# Reshaping a nanobody against PilT

The target is twitching motility protein PilT from Thermotogales.

Target sequence: MRLKVSIRIFGSLSDLTKGVYYFEINPGVGQTIKDCIERLGIPHTEVYFITLNGNFVDFSKIVEDGDFYCVYPHCNLEIDENYSLTPRFKGEPRFVLDIHLGKLSKLLRMFGIYAEYGLVDDFQIVDRAKKIGGIILTRDRKLLMRRDIVYGYIIRSDFPEEQLKEVFEMYELMNWVKPFSRCLECNGELVVVDKESVSGRVPPRVFEMHDEFAMCGNCGKIYWRGTHYEHMAALINEFIKQIQ

Starting nanobody, numbered sequentially along the chain: AVQLQASGGGFVQPGGSLRLSCAASGFDFDTKAMGWFRQAPGKEREFVSAIGYSSRQTYYADSVKGRFTISRDNSKNTVYLQMNSLRAEDTATYYCARFEPRPWGRISGPSSYDVWGQGTQVTVSS

A model of the two together, with the target as the first chain:
């Protein structure tokens, strides 16, 4: 180990390094700045841009003795987009969640946000996200270290409500909220159907008490405005008040 | 640019069949439900059929049940409407459309659809 390299990280990236902002490392000859950053536990998908002594560099920069790098997350800073290392996600987000984020997936769906969940195999998750132009949400840093992933975010919190806050802030989800438009079980779109379509498919008392039913266009699960609906509506309203 | 290109219309005798196609581009087709509507001259646009993005859930207007079949091929970004036993009252311009999820949105309501094709004419006459 002959090289001495300094790295300063900013903003939310320090969440991934237990609050440490500054590093002196001793990489081998021929290592890239990307290699060095990922060794700190920071996936490339969360790096907006990098400077070396105030000048923009890309991920392929081979580190040299005495180098001082600054590594920035996606943030409000405006830069020439030609220097952006990972694209900011544009448009309505579509998430692909790893198996450990089941409660988060249901919370996202409750707000009408597209959230695929259930794939266990890392290759399947990556392939699906690429196919749909989706964002991988995971707590597994190794998953996001794969070279072919464009959009991904490491969930910091252990608590689903706080995880939801992270994702709402990172991807500005308030612009896309459509409560009760998406199936909690399978991510399908909910549509209002004729009451006759659900005859014999819901408890008789529910059928008699309610005039409006929605059905998932993917799995066929039936929803109505009962006690469960009212509870979820209250949770949605409380969360929206909290985040403003 | 998001586009829907409907095709396959034509002139057919009563009792005949046609197959309409709607090719989609500019969006992730396999994440969206799709619908067919029709409009005769001087009439309101009316719901014909819809299909969920996984092909498992299909919906039909009462006037076409048993005669029309909706399907999709996600590998070709295309939705189809097979129309059998055609009648004079089926004469209309047929439009495909993309469903926009909304709270308690009706599958049969045209206001629940955000992107529309230009339409293809179906004429059923002896």
């Amino acid at each position: 180990m002959r090289l001495k390299v300094s790295i300063r990280i900013f903003g939310s990236l320090s969440d991934l390094t237990k609050g440490v902002y500054y590093f002196e490392i001793n990489p081998g000859v021929g290592q890239t700045i990307k290699d060095c950053i990922e060794r700190l536990g920071i996936p490339h998908t969360e790096v907006y841009f990098i400077t070396l002594n105030g000048n923009f560099v890309d991920f392929s920069k081979i580190v040299e003795d005495g180098d001082f790098y600054c590594v920035y997350p996606h943030c409000n800073l405006e830069i020439d987009e030609n220097y952006s290392l990972t694209p900011r996600f544009k448009g309505e987000p579509r998430f692909v969640l790893d198996i450990h984020l089941g409660k988060l997936s249901k919370l996202l769906r409750m707000f009408g946000i597209y959230a695929e969940y259930g794939l266990v195999d890392d290759f399947q998750i990556v392939d699906r996200a690429k196919k749909i132009g989706g964002i991988i949400l995971t707590r597994d840093r190794k998953l996001l270290m794969r070279r072919d992933i464009v959009y991904g975010y490491i969930i910091r919190s252990d608590f689903p409500e706080e995880q939801l806050k992270e994702v709402f802030e990172m991807y500005e989800l308030m612009n896309w909220v459509k409560p009760f438009s998406r199936c909690l079980e399978c991510n399908g779109e909910l549509v209002v159907v004729d009451k006759e379509s659900v005859s014999g498919r819901v408890p008789p008392r529910v059928f008699e008490m309610h005039d409006e039913f929605a059905m998932c266009g993917n799995c066929g699960k039936i929803y109505w405005r009962g006690t469960h609906y009212e509870h979820m509506a209250a949770l949605i309203n409380e969360f929206i008040k909290q985040i403003q | 640019a998001v586009q829907l290109q409907a095709s396959g219309g034509g002139f057919v005798q009563p009792g005949g069949s046609l197959r309409l196609s709607c090719a989609a581009s500019g969006f992730d087709f396999d994440t969206k439900a799709m619908g067919w509507f029709r409009q005769a001259p001087g009439k309101e646009r009316e719901f014909v059929s819809a299909i969920g993005y996984s092909s498992r859930q299909t919906y039909y207007a009462d006037s076409v049940k048993g005669r029309f079949t909706i399907s999709r091929d996600n590998s070709k970004n295309t939705v189809y409407l097979q129309m059998n036993s055609l009648r004079a009252e089926d004469t209309a311009t047929y439009y495909c459309a993309r469903f926009e999820p909304r709270p308690w949105g009706r599958i049969s309501g045209p206001s629940s659809y955000d992107v529309w094709g230009q339409g293809t004419q179906v004429t059923v006459s002896s």

Every structure here is predicted, and every binding outcome is computed from those structures rather than measured.

## 1. R56Y

Problem: What happens when R56Y replaces a positive charge with an aromatic ring in the nanobody's CDR2 loop?

Solution: Predicted binding is reduced, and the starting design remains the parent sequence, the one on which each candidate is built. Neither version has a reliable placement on PilT, so contacts cannot explain the difference.

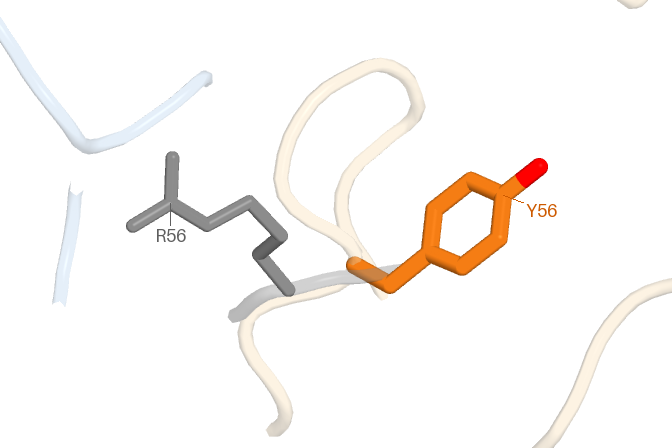
R56Y with the old binder overlaid on the new pose, old side chain gray and new orange; target residues, blue elsewhere, are too distant to draw. The close-ups each come from a single predicted structure, whose polar contacts are dashed; the text goes by what most predictions agree on, which may be fewer bonds.

## 2. Y53S/Y59L

Problem: How does CDR2 respond when Y53S/Y59L trades its tyrosines at these positions for smaller residues?

Solution: This candidate is less likely to bind, by the model, and is dropped. The pose is uncertain before and after, and the two effects cannot be separated.

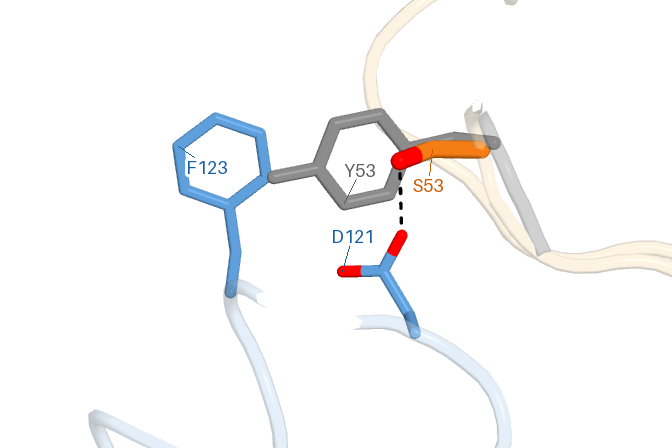
Y53S near target D121 and F123, with the old binder overlaid on the new pose.

## 3. I107V

Problem: Does it matter if I107V trims a carbon from a CDR3 side chain?

Solution: The modelled interface deteriorates, so isoleucine stays. Lost hydrophobic surface could be responsible, but neither pose is dependable enough to tell.

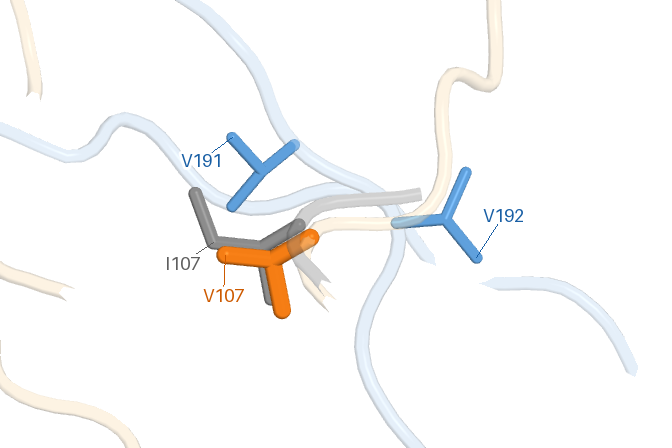
I107V beside target V191 and V192.

## 4. W104E

Problem: What follows when W104E turns a bulky CDR3 aromatic into an acid?

Solution: The mutation is predicted to destabilize the complex, and tryptophan is retained. With both placements unresolved, no particular contact can be blamed.

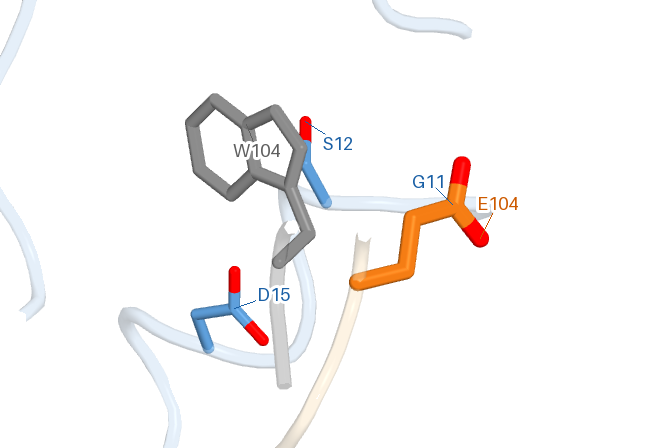
W104E near target G11, S12 and D15, with the old binder overlaid on the new pose.

## 5. Y59F

Problem: What is the effect of Y59F, which removes a hydroxyl from a CDR2 ring?

Solution: Predicted binding is improved, and Y59F enters the parent sequence. The nanobody now adopts a well-defined pose, with F59 against target V191, V193 and M215. This nonpolar patch plausibly prefers a ring with no polar group to bury. Leucine, though also nonpolar, appears earlier only alongside Y53S, so its own effect is unknown.

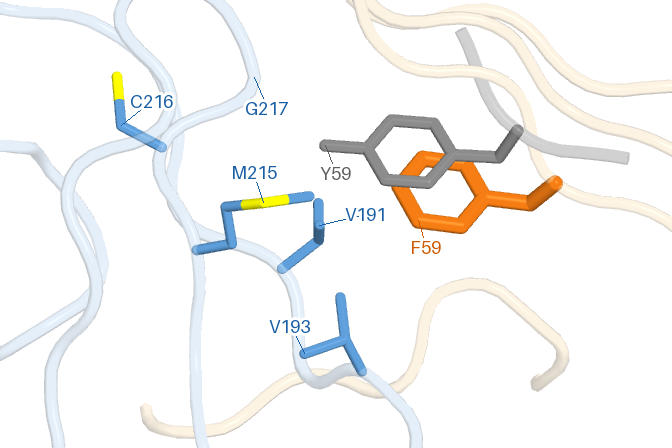
Y59F among target V191, V193 and M215.

## 6. D28T/Y53S

Problem: How does D28T/Y53S fare, neutralizing a CDR1 acid and shrinking a CDR2 side chain?

Solution: The modelled interface improves greatly, and both mutations carry forward. Binder position 28 gives up a salt bridge to target R128 but still rests on I132. Where binder Y53 lies against target G188 and N218, serine only grazes N218. Elsewhere, binder W104 gains contact with target F180. The loops may be settling into a better fit, though neither mutation can take the credit alone.

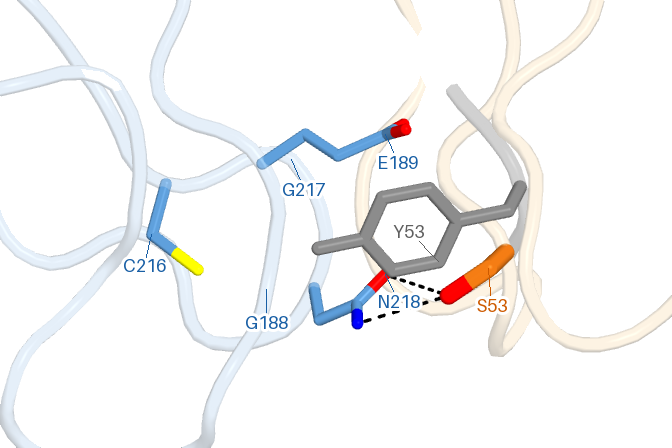
Y53S with target G188, E189 and N218.

## 7. T31D

Problem: What does a negative charge do when T31D places it in CDR1?

Solution: Predicted binding is sharply reduced, so threonine stays. Binder T31 sits against target Y114, whereas the aspartate candidate has no trustworthy pose. Stripping water from a carboxylate beside that ring may be too costly.

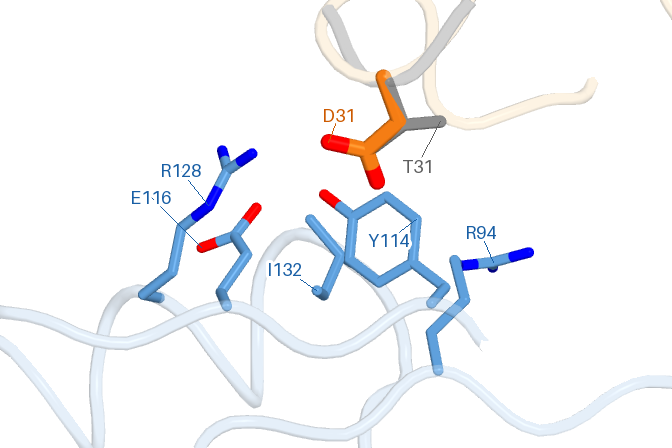
T31D overlaid on the parent pose, near target R94, Y114 and E116.

## 8. G105A

Problem: Does the methyl group that G105A adds to CDR3 make a difference?

Solution: It is predicted to stabilize the complex substantially, and the parent sequence takes it on. Both residues form a backbone hydrogen bond with the backbone of target V192, so the contacts do not explain the gain. Alanine, being less flexible, may hold the loop in a suitable shape.

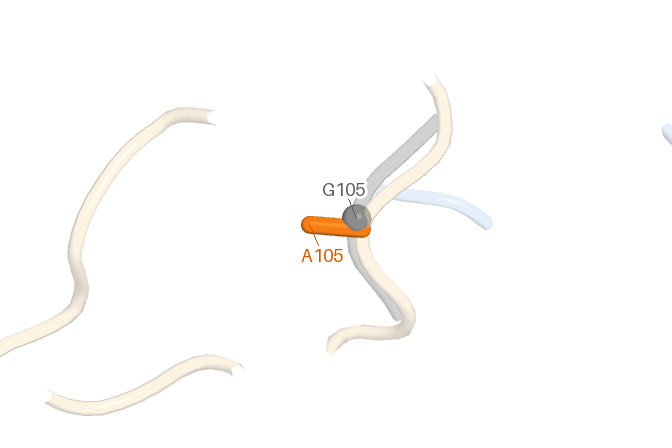
G105A, with no target residue near enough to draw.

## 9. P103Y

Problem: What happens when P103Y exchanges a CDR3 proline for tyrosine?

Solution: By the model, the candidate is less likely to bind, and it is set aside. Proline lies against target K178 and P179, while tyrosine instead meets F180 and hydrogen-bonds to Y229. These new contacts apparently do not repay the loss of proline's fit or rigidity.

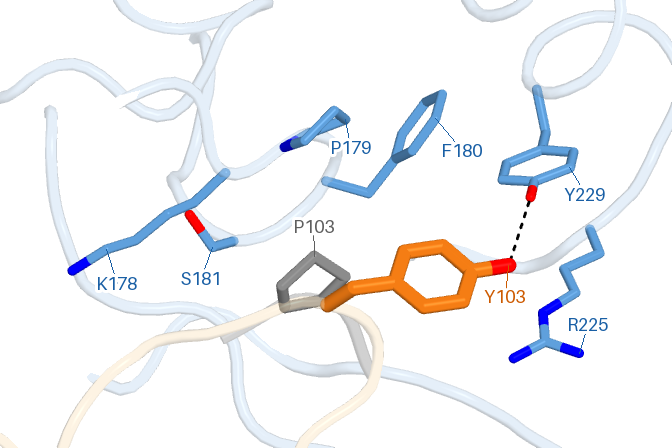
P103Y with target K178, P179, F180 and Y229.

## 10. S54G/R102Y

Problem: How does S54G/R102Y perform, with glycine in CDR2 and tyrosine in CDR3?

Solution: The modelled interface deteriorates, and neither mutation is kept. Binder S54 hydrogen-bonds to target N218, which glycine merely brushes. Binder position 102 stays peripheral, skimming target F180 and S181 as arginine, and K178 and S181 as tyrosine. The lost hydrogen bond is a possible cause, but this pair does not isolate it.

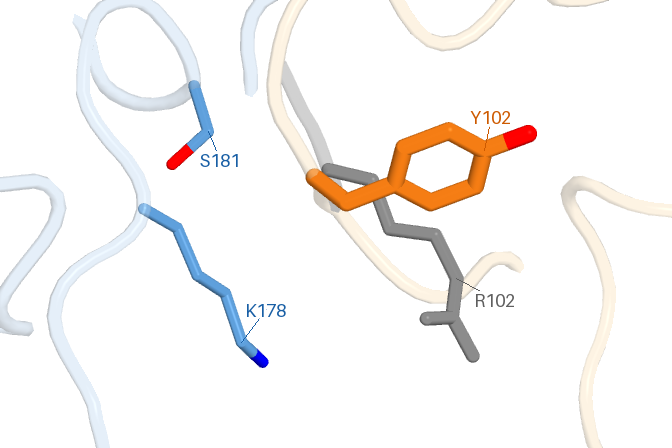
R102Y beside target K178 and S181.

## 11. R106K

Problem: What comes of R106K, a swap between basic residues in CDR3?

Solution: Predicted binding is essentially unchanged, and the parent sequence keeps arginine. Lysine preserves the contact with target V192 but lacks arginine's salt bridge to D194. That exact pairing seems dispensable, at least while the charge remains.

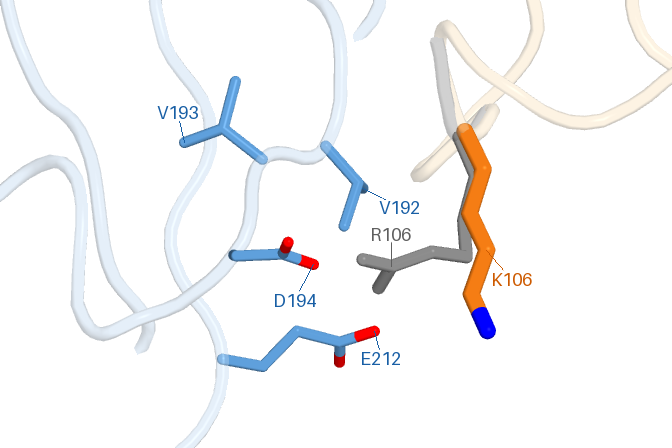
R106K with target V192, D194 and E212.

## 12. Q57R

Problem: How does Q57R, bringing a longer, charged side chain to CDR2, affect the complex?

Solution: It is predicted to destabilize the complex severely and is discarded. Binder Q57 nestles against target G217 and G220, but with arginine the nanobody cannot be placed reliably. Glycines let a partner approach the backbone closely, which may leave little room for a bulky cation.

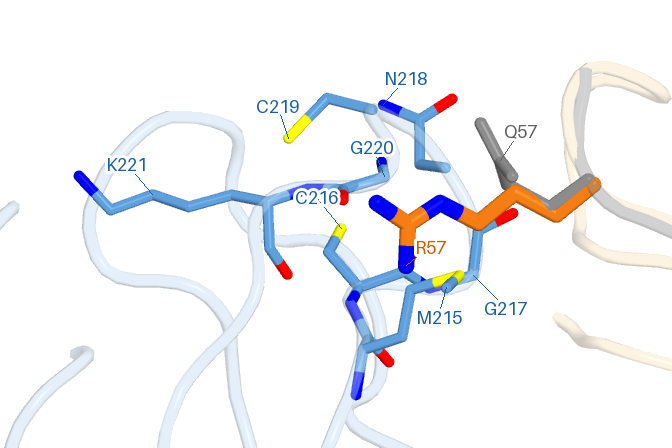
Q57R overlaid on the parent pose, near target G217, G220 and K221.

## 13. P103V

Problem: What if P103V puts a compact, branched residue in place of the CDR3 proline?

Solution: Predicted binding is reduced, so proline remains. Valine touches the same target residues, K178 and P179, leaving the decline unexplained by contacts. Proline's restraint on the backbone may be what is missing.

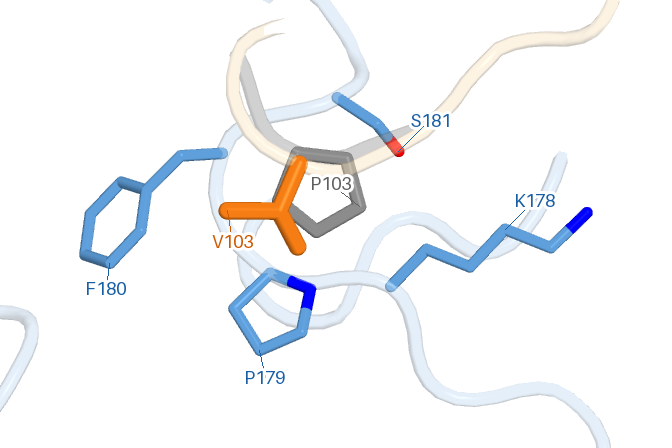
P103V beside target K178 and P179.

## 14. R106L

Problem: What changes when R106L makes this CDR3 position hydrophobic?

Solution: The modelled interface deteriorates markedly, and arginine stays. Leucine still leans on target V192 but cannot form the salt bridge to D194. Since lysine loses that bridge with little consequence, the likely requirement is a positive, water-friendly side chain near this acid.

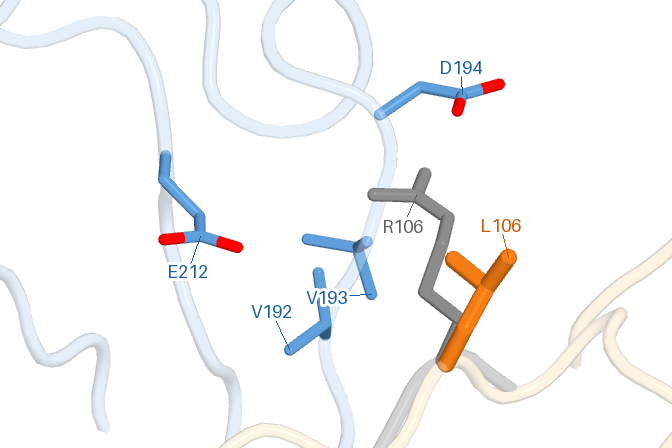
R106L with target V192, D194 and E212.

## 15. P103R

Problem: How does CDR3 respond to the long, basic side chain of P103R?

Solution: The model makes this candidate far less likely to bind, and it is rejected. Arginine abandons proline's contacts with target K178 and P179, hydrogen-bonds to Y229 and approaches R225. Tyrosine also reaches Y229 at a smaller cost, so repulsion from target R225 plausibly adds to the penalty of losing proline.

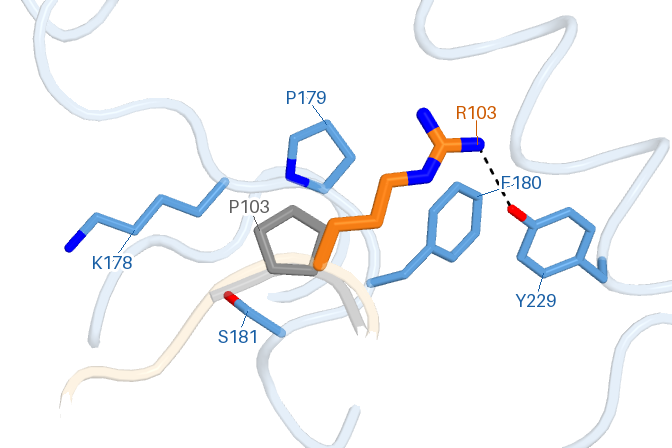
P103R with target K178, P179 and Y229.

## 16. F99K/A105N

Problem: What results when F99K/A105N introduces a charge and an amide into CDR3?

Solution: Predicted binding falls steeply, leaving the parent sequence as it is. In the parent, F99 lies against target E189 and V191, and A105 pairs with the backbone of target V192. The candidate has no dependable pose. Lost aromatic packing, an altered loop shape or both could be responsible.

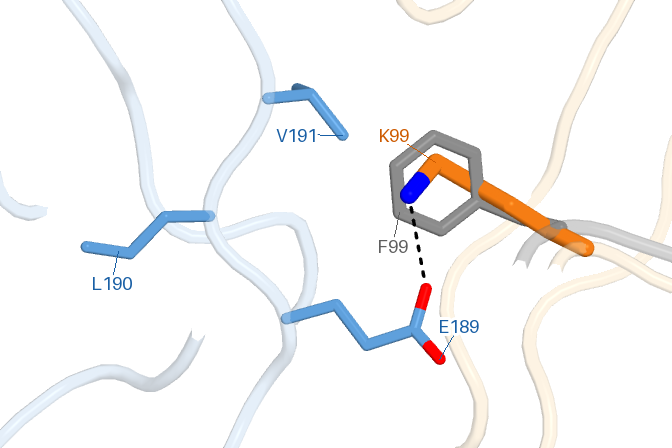
F99K near target E189, L190 and V191.

## 17. D30Y

Problem: What is the effect of D30Y, which replaces a CDR1 acid with an aromatic ring?

Solution: The mutation is predicted to destabilize the complex strongly, so aspartate stays. Binder D30 forms salt bridges with target R128 and K131, and with tyrosine the placement becomes uncertain. A neutral ring probably cannot replace that attraction.

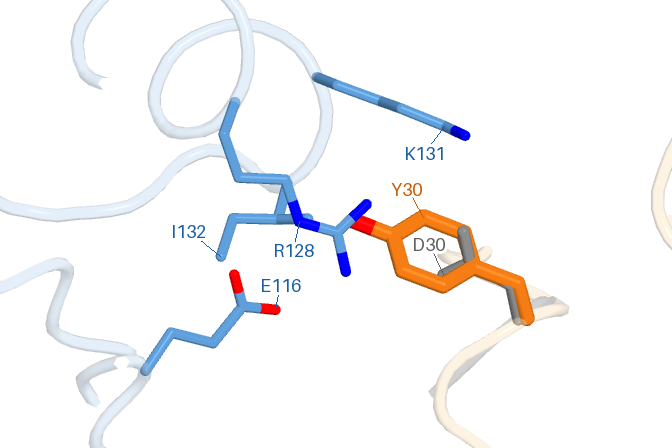
D30Y overlaid on the parent pose, near target R128, K131 and I132.

## What the predictions favor against PilT

The best design carries D28T/Y53S/Y59F/G105A. It has a confidently modelled interface and far better predicted binding than the start.

Final sequence: AVQLQASGGGFVQPGGSLRLSCAASGFTFDTKAMGWFRQAPGKEREFVSAIGSSSRQTFYADSVKGRFTISRDNSKNTVYLQMNSLRAEDTATYYCARFEPRPWARISGPSSYDVWGQGTQVTVSS

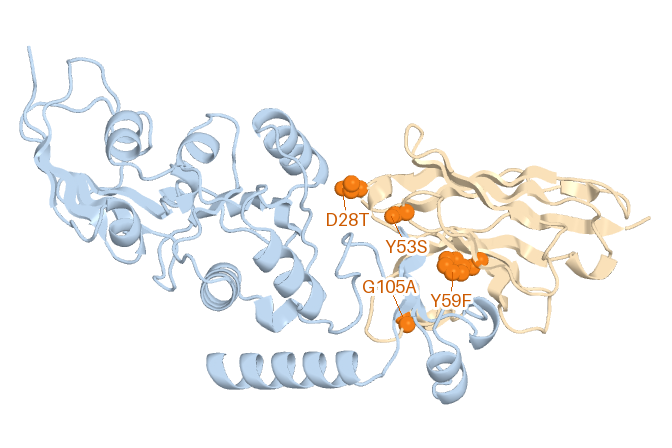
The final complex, with PilT pale blue, the nanobody pale orange and the side chains that differ from the start as orange spheres.

The predictions favor a binder that pairs with the target strand around V192 and covers its nonpolar surroundings. Binder A105 and I107 supply the backbone hydrogen bonds, with alanine preferred over glycine at 105. Binder F59, F99 and I107 gather around target V191, while the large ring of binder W104 spans a surface that includes target F180, F213 and W224.

Around this core, the models favor complementary charge: binder D30 facing target R128 and K131, and arginine or lysine at binder 106 near target D194. Binder K32 and E100 also form salt bridges, to target E189 and K178 respectively, though no candidate tests them. Proline is preferred at binder 103, and neutral polar residues at 31 and 57. Binder T28 and S53 are supported only as a pair.

The predictions argue against aspartate at binder 31, arginine at 57, and losing the charge at 30 or 106. They also disfavor every replacement tried for binder P103, above all one that brings a positive charge toward target R225.